A lone glycine, the only loop residue in an otherwise helical patch, marks the site considered here on the host attachment protein from Candidatus Paracaedibacteraceae. Around it, valines, phenylalanines and a leucine lie among lysines, glutamates and other polar residues.

The target sequence, which may be one domain of the protein, was: MILLAVCDGATAKFFVKDARFTPLQHLASFSHTHELTHEHGRDKPGRGWSTAEHHAYEPTTDWHELQKEIFVREISSYILKNLKDKSFSKLYFISPAKLVKVFRAFLDQHMDTLHKNSLEIKEIHKDLTHLTTDEIESIIRKEEGWE

The starting design, a helical minibinder of 87 residues, was: SELRELIDRIVFIAAMAEAEGAPPEKIQRYLEEAKALVRRFKRSGGTREQAEELKRRLRAARKLFDDDELLVKFFAEALRAIDKAFQ

Computed backbone of the complex, before any changes:
């Protein structure tokens, strides 16, 4: 079984290729979500923007970095859960090159020794998050030499 | 765990600094943040045994950045800061 992680900085899509002749199956999708709490208060004037104006704590210049960290942690946790729960022999990491290293750094910190020694990790350094399942399957078939 | 979160935070800082092509002065600011996190971990009851685990994890993570001399220095300084905090 092959696990596919197709990511960019904002979205991640997961697929499973069970065997050469089985269709690629979509497993899950994640997006980098900016959470606005309780939009019910929209009937009250000025509520939403005043919160944004009072970042007195300086959580950040780092707001984008914090959201990226949360996203990377969620994706890494999902990968680790699937590797633990299922028998994958190969992981395809399909993401822009700079982002791949970020994920690899997190995965290497959390993968157990058995997976480090037995799991083949393949990298495609492209943003393919907008491709269809069939287009992604065509790319994987070419990478595996099945065509 | 609190140790795991510290490791992940320091590794994330390094990875993002490389990904954005951060200049030396920004990497220095990130290093000061990492040092502050180490001091906070010590004050919160971090042990020498945990400090040795932290160093081992950071040495392993450094290998991903061996091609970037600024980040090699970042990890070297972070490791020294851990030694200093847990003398």
């Amino acid at each position: 079984m092959i696990l596919l992680a197709v990511c960019d900085g904002a979205t991640a899509k997961f697929f499973v290729k069970d065997a050469r002749f089985t269709p690629l199956q979509h497993l899950a999708s994640f997006s980098h979500t900016h959470e606005l709490t309780h939009e019910h208060g929209r009937d009250k004037p000025g509520r939403g923007w005043s919160t944004a104006e009072h970042h007195a704590y300086e959580p950040t210049t780092d707001w984008h970095e914090l959201q990226k960290e949360i996203f990377v942690r969620e994706i890494s946790s999902y990968i680790l859960k699937n590797l633990k729960d299922k028998s994958f022999s190969k992981l395809y990491f399909i993401s822009p090159a700079k982002l791949v290293k970020v994920f690899r750094a997190f995965l290497d910190q959390h993968m157990d020794t058995l997976h480090k020694n037995s799991l083949e990790i393949k990298e495609i350094h492209k943003d393919l998050t907008h491709l269809t399942t069939d287009e992604i399957e065509s790319i994987i078939r070419k990478e595996e030499g099945w065509e | 765990s609190e140790l795991r979160e510290l490791i992940d935070r320091i590794v994330f800082i390094a990875a993002m600094a490389e990904a954005e092509g951060a200049p030396p002065e920004k990497i220095q600011r990130y290093l000061e943040e990492a040092k502050a996190l180490v001091r906070r971990f010590k004050r919160s009851g971090g042990t020498r045994e945990q400090a040795e685990e932290l160093k081992r994890r950071l040495r392993a993570a450094r290998k991903l950045f061996d091609d970037d001399e600024l980040l090699v220095k970042f990890f070297a300084e972070a490791l020294r800061a851990i030694d200093k905090a847990f003398q």

All structures and binding outcomes below were computed, and none was measured. Each candidate was made by introducing replacements into the current lead, the best design up to that point, and was then compared with it. The first lead was the starting design, which could not be placed reliably on the target.

The first candidate, K26M/A61I/F65I, came out behind in the prediction. It exchanged a lysine in the binder's second helix for methionine and put two isoleucines into the third helix, one enlarging an alanine and one displacing an aromatic ring. Neither it nor its parent had a dependable pose, so no contact could explain the difference.

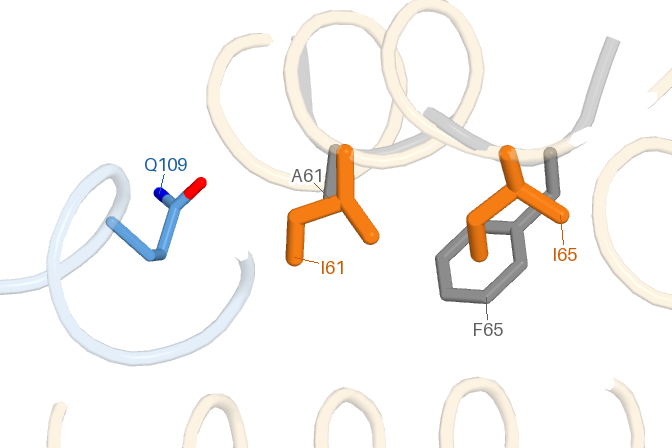
A61I and F65I near target Gln109, with the old binder laid onto the new pose, old side chains in gray, new ones in orange and target residues in blue. In every panel, a dashed line is a polar contact in that particular model; the text follows the consensus of the predictions, so the two can differ.

F12L/E18V/F65Y was computed to be unfavorable. In the binder's first helix, Phe12 lost its ring and Glu18 its charge, while Phe65 in the third helix gained a hydroxyl group. The placement on the target remained uncertain, and the candidate was set aside.

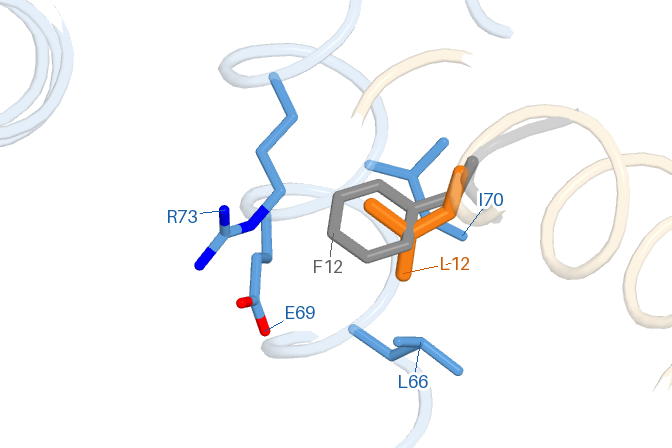
F12L with target Leu66, Glu69, Ile70 and Arg73, the old binder laid onto the new pose.

With K26R/L64N, predicted affinity fell. Arginine preserved the positive charge at binder position 26, whereas asparagine made position 64 polar and is generally less comfortable in a helix than leucine. Again there was no trustworthy interface against which to judge either change.

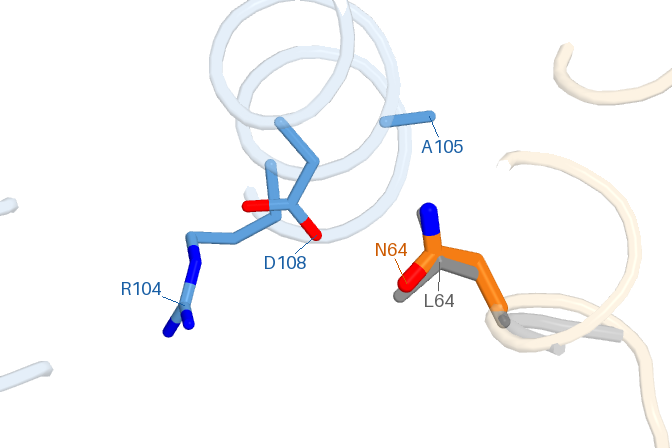
L64N with target Arg104, Ala105 and Asp108, the old binder laid onto the new pose.

R9T/E18D also had a lower predicted affinity than the starting design. Both replacements shortened side chains in the binder's first helix, and the first removed a positive charge. Threonine and aspartate are relatively poor helix formers, although without a settled pose that cost was only a possibility.

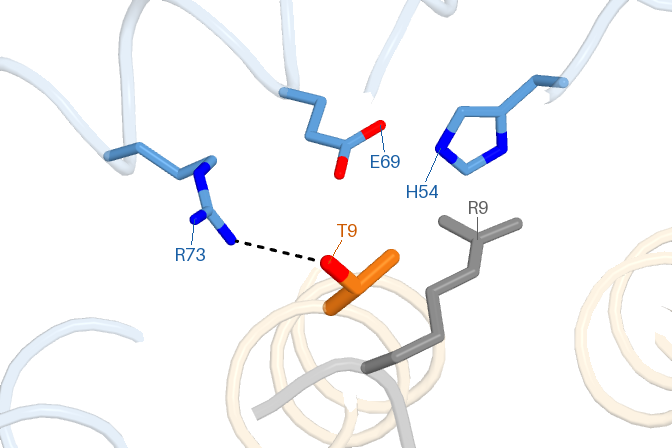
R9T with target His54, Glu69 and Arg73.

R9K/E18R/A19Y came out behind in the prediction. This candidate kept a basic residue at binder position 9, reversed the charge at 18 and placed a large aromatic side chain at 19. The added charge and bulk did not give the first helix a defined place on the target.

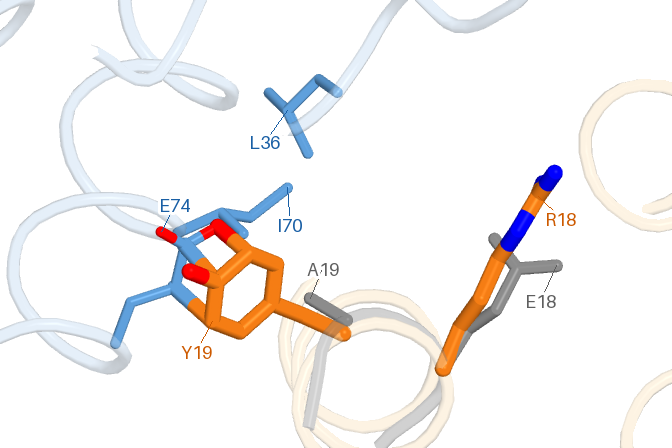
A19Y and E18R with target Leu36, Ile70 and Glu74, the old binder laid onto the new pose.

For D8E/R57D, predicted affinity was lower. The acidic side chain at binder position 8 grew by one methylene group, and Arg57 in the third helix became a short, negatively charged residue. No reliable contacts emerged to account for the result.

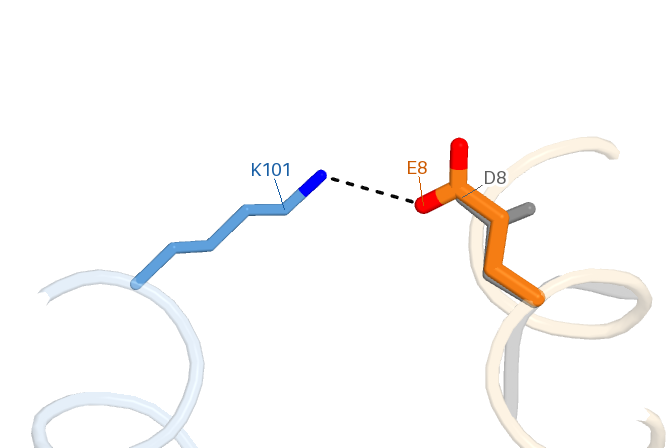
D8E with target Lys101, the old binder laid onto the new pose.

R4Q/F12L was computed to be unfavorable. It neutralized an arginine near the binder's amino terminus and again exchanged the ring at position 12 for leucine. Both candidates carrying Leu12 had now fallen behind, but each had other replacements and an unresolved pose, so the leucine itself could not be blamed.

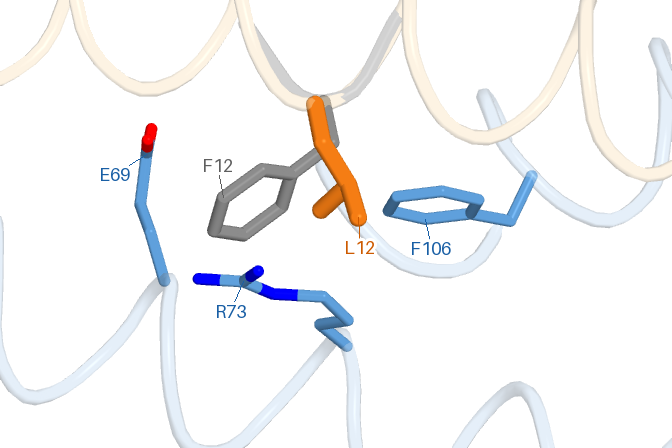
F12L with target Glu69, Arg73 and Phe106, the old binder laid onto the new pose.

Predicted affinity fell with R9E/D67Y. The charge at binder position 9 was reversed, and an aspartate in the loop after the third helix gave way to tyrosine. The model still could not say with confidence where the binder sat.

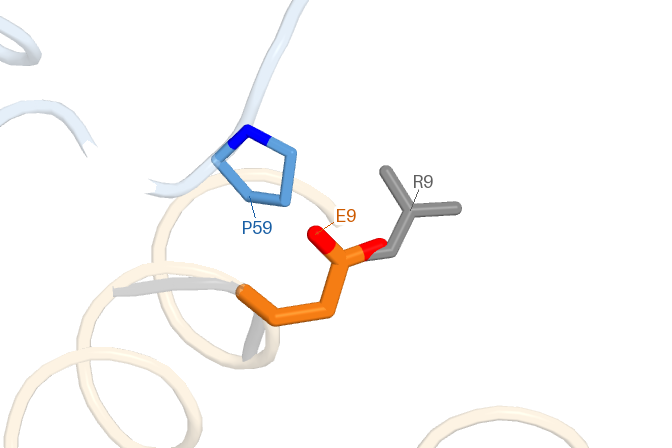
R9E with target Pro59.

Y30L/R57Y came out behind in the prediction. It removed a phenolic ring from the binder's second helix and introduced one into the third, at the expense of a positive charge. This candidate also lacked a credible pose, and the starting design remained the current lead.

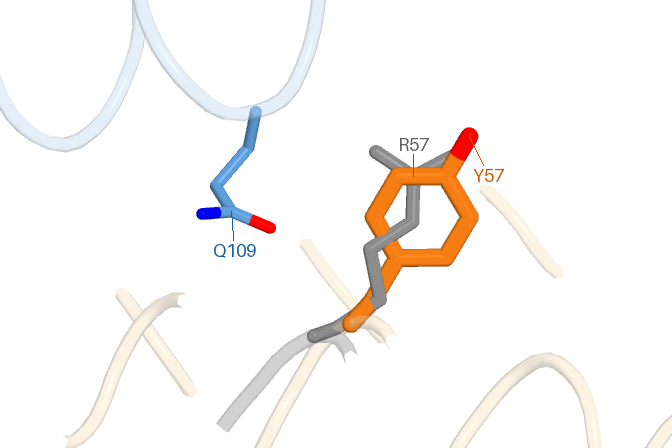
R57Y with target Gln109.

With E18W/E33R, predicted affinity rose, and the binder took up a well-defined position on the target. Neither original glutamate had had a dependable partner. Now Trp18, in the binder's first helix, lay against target Lys98 and Lys101, while Arg33, in the second helix, formed a salt bridge with target Glu65.

Both contacts made chemical sense. Lysine carries its charge at the end of a hydrocarbon chain, which offers a good resting surface for a broad indole ring. Valine, aspartate and arginine, tried earlier at position 18 in other combinations, had no such ring. At position 33, the charge reversal presumably turned a potential repulsion from target Glu65 into an attraction. The two replacements arrived together, so their shares of the gain could not be separated, and both were carried forward in the new lead.

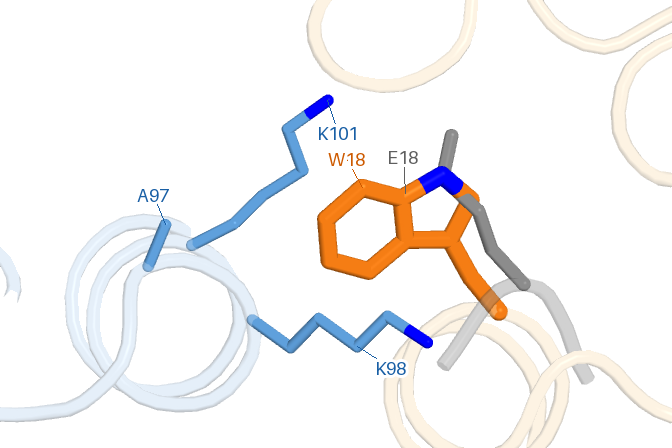
E18W with target Ala97, Lys98 and Lys101.

D8Q/E20D was computed to be strongly unfavorable. In the current lead, binder Asp8 rested on target Phe106 and hydrogen-bonded to target His110, while binder Glu20 lay close to the like charge of target Glu65. Glutamine removed the charge at position 8, and aspartate kept the one at 20 on a shorter side chain. The defined pose disappeared, and either change, or the two together, might have been responsible.

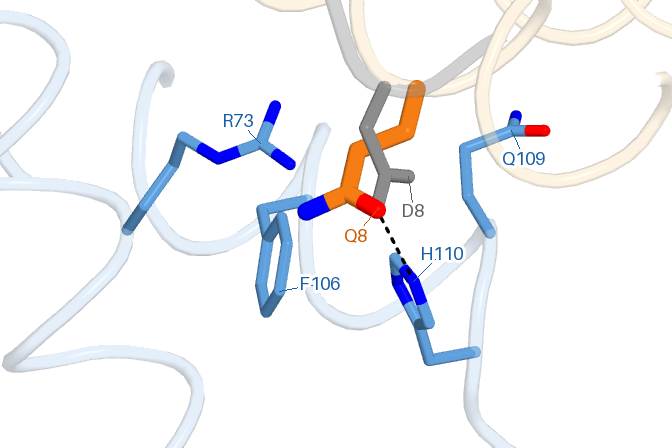
D8Q with target Arg73, Phe106, Gln109 and His110.

Predicted affinity fell sharply with I7N/R9I/E20K. Binder Ile7 had packed against target Gln109. Binder Arg9 had lain along target Glu69 and formed a salt bridge with it, despite the nearby positive charge of target Arg73. Lysine at position 20 might have been expected to relieve the repulsion from target Glu65, but the candidate could no longer be placed reliably. Any such benefit was perhaps outweighed by losing a nonpolar contact and an ion pair from the same helix.

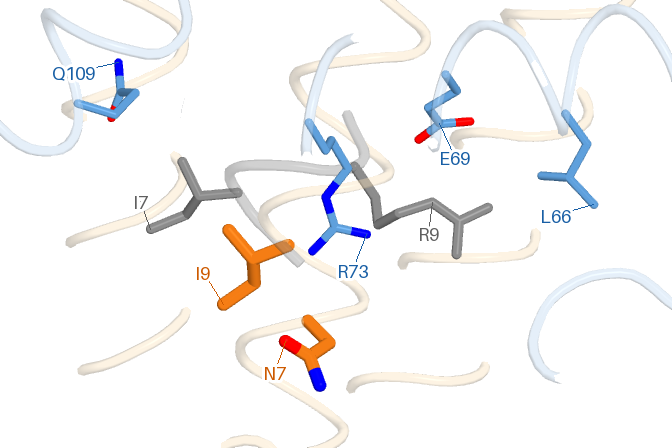
R9I and I7N with target Leu66, Glu69, Arg73 and Gln109, the variant laid onto the earlier design's pose.

L6Q/D8Q/M16F came out far ahead in the prediction. Binder position 6 had no steady contact with the target before or after, and Gln8 gave up the contacts that aspartate had made with target Phe106 and His110. The conspicuous change was at position 16. Methionine had touched only target Lys68, whereas phenylalanine kept that neighbor and also reached target Gly9, Phe71, Val72, Leu99 and Val102. A glycine leaves room beside nonpolar side chains, and a rigid, flat ring appeared well suited to filling it.

The pose shifted as well. Binder Phe12 gained contact with target Ala105 and Gln109, and binder Ile13 with target Glu65. Meanwhile, binder Arg4 left target His110, Ile7 left target Gln109, and Glu5 lost its salt bridge to target Arg73. In effect, contacts near the start of the first helix were traded for packing farther along it. Phe16 was the likeliest source of the gain, although it was never tested alone. D8Q had now appeared in both a large loss and a large gain, showing how little a combined result says about one member. All three replacements were kept in the new lead.

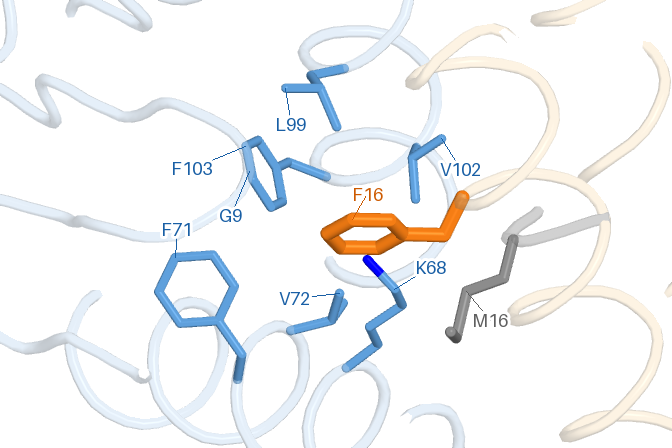
M16F with target Gly9, Lys68, Phe71, Val72, Leu99, Val102 and Phe103.

For Y30L/F65Q, predicted affinity was much lower. Binder Tyr30 had both packed against target Glu65 and hydrogen-bonded to it, a bond that a leucine side chain cannot make. Binder Phe65 had covered target Lys101, Val102 and Ala105, a largely nonpolar surface that would seem a poor match for glutamine. With both rings gone, the binder had no dependable pose, and the current lead was retained.

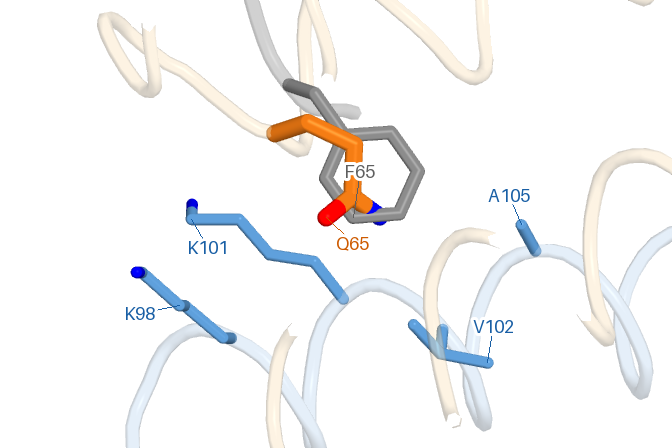
F65Q with target Lys98, Lys101, Val102 and Ala105.

I13V/R57T was computed to be highly unfavorable. Valine at binder position 13 still touched target Glu65, as isoleucine had. Arg57 had been hydrogen-bonded to target Gln109, partly through the backbone, whereas the short threonine merely rested against it. Elsewhere, binder Trp18 lost contact with target Lys101, and binder Leu64 lost its backbone hydrogen bond to that lysine. Arginine's reach may therefore have helped seat the third helix, though a contribution from the smaller side chain at 13 could not be excluded.

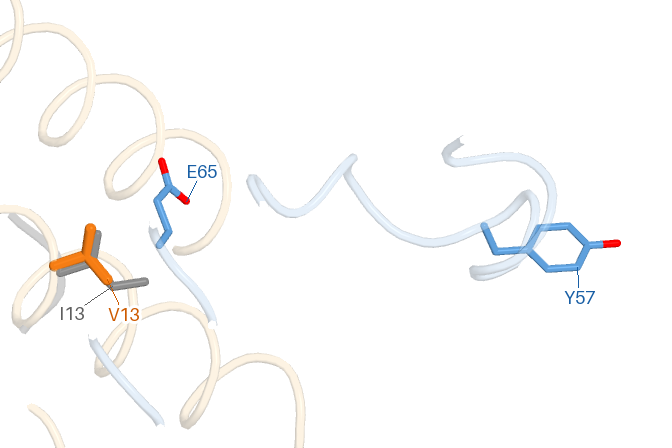
I13V with target Tyr57 and Glu65.

F12M/L37H came out behind in the prediction. Binder Phe12 had spanned target Ala105, Phe106 and Gln109. Methionine stayed with Phe106 but turned to target Val72, leaving the other partners behind. Position 37, in the binder's second helix, made no steady target contact as either residue. The flexible methionine probably covered the target helix less well than the ring, although histidine might also have disturbed the binder's own packing. Neither replacement was kept.

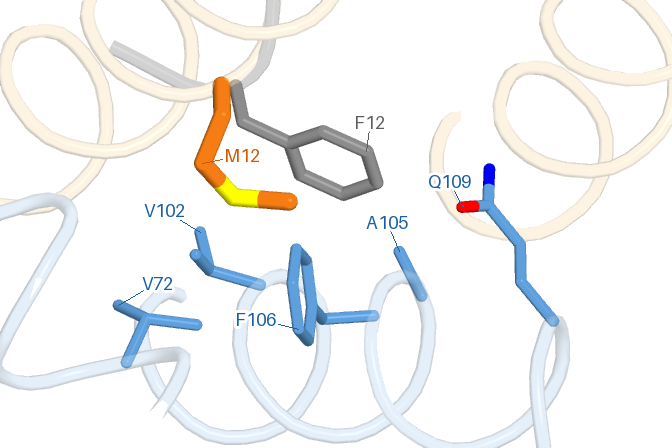
F12M with target Val72, Val102, Ala105, Phe106 and Gln109.

With I13Y/L64I/D67T, predicted affinity fell. Binder Tyr13 extended beyond target Glu65 to Asp62 and Leu66. Binder Ile64 preserved the backbone hydrogen bond to target Lys101 and packed against that lysine and Ala105, but lost leucine's contact with target Arg104. In the binder's loop, Thr67 had no steady partner, whereas aspartate had formed a salt bridge with target Lys101.

The central rings moved too. Binder Phe12 left target Ala105 and Gln109 for Glu69, Val72 and Val102, and binder Phe16 lost target Phe71. The tyrosine's wider reach apparently did not compensate for the missing ion pair and the rearranged packing.

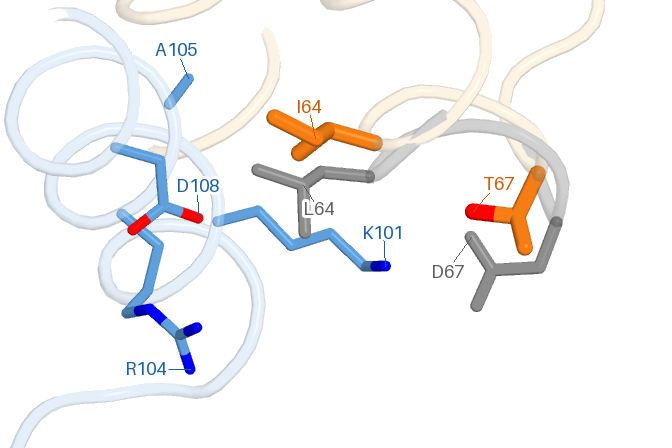
L64I and D67T with target Lys101, Arg104, Ala105 and Asp108.

The best design overall was thus the starting sequence with L6Q/D8Q/M16F/E18W/E33R, which came out far ahead of the start in the prediction and had a confidently modelled interface.

Its sequence was: SELREQIQRIVFIAAFAWAEGAPPEKIQRYLERAKALVRRFKRSGGTREQAEELKRRLRAARKLFDDDELLVKFFAEALRAIDKAFQ

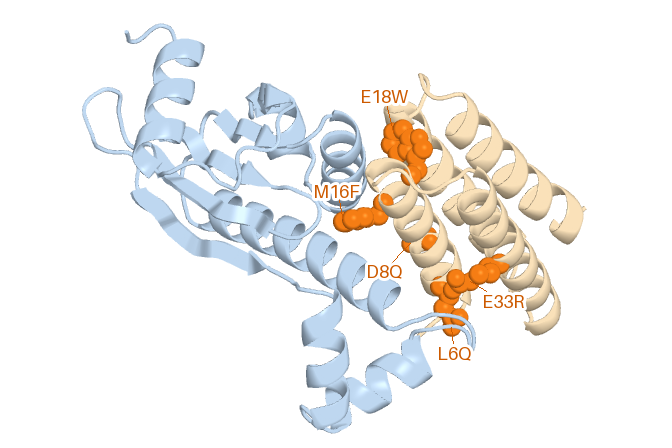
The whole final complex, with the target in pale blue, the binder in pale orange and the side chains that differ from the start as orange spheres.

For this target, the predictions favored an aromatic center. Binder Phe16 filled the nonpolar patch by target Gly9, Phe71, Val72, Leu99 and Val102, flanked by Phe12 on target Ala105, Phe106 and Gln109, and by Phe65 on target Lys101, Val102 and Ala105. Binder Trp18 lay on the target's Lys98 and Lys101, with the binder's Ala19, Ile13 and Leu64 adding aliphatic packing.

Around that center, they favored complementary polar groups: binder Arg33 and Tyr30 facing target Glu65, acidic residues at binder positions 20 and 67 facing target Lys68 and Lys101, respectively, and arginines at binder positions 9 and 57 reaching target Glu69 and Gln109. They disfavored candidates that removed the rings at binder positions 12, 30 or 65, shortened Arg57, or gave up the charge at 67. Because every replacement was tested alongside others, these preferences applied most securely to the combinations, and remained inferences for any single position.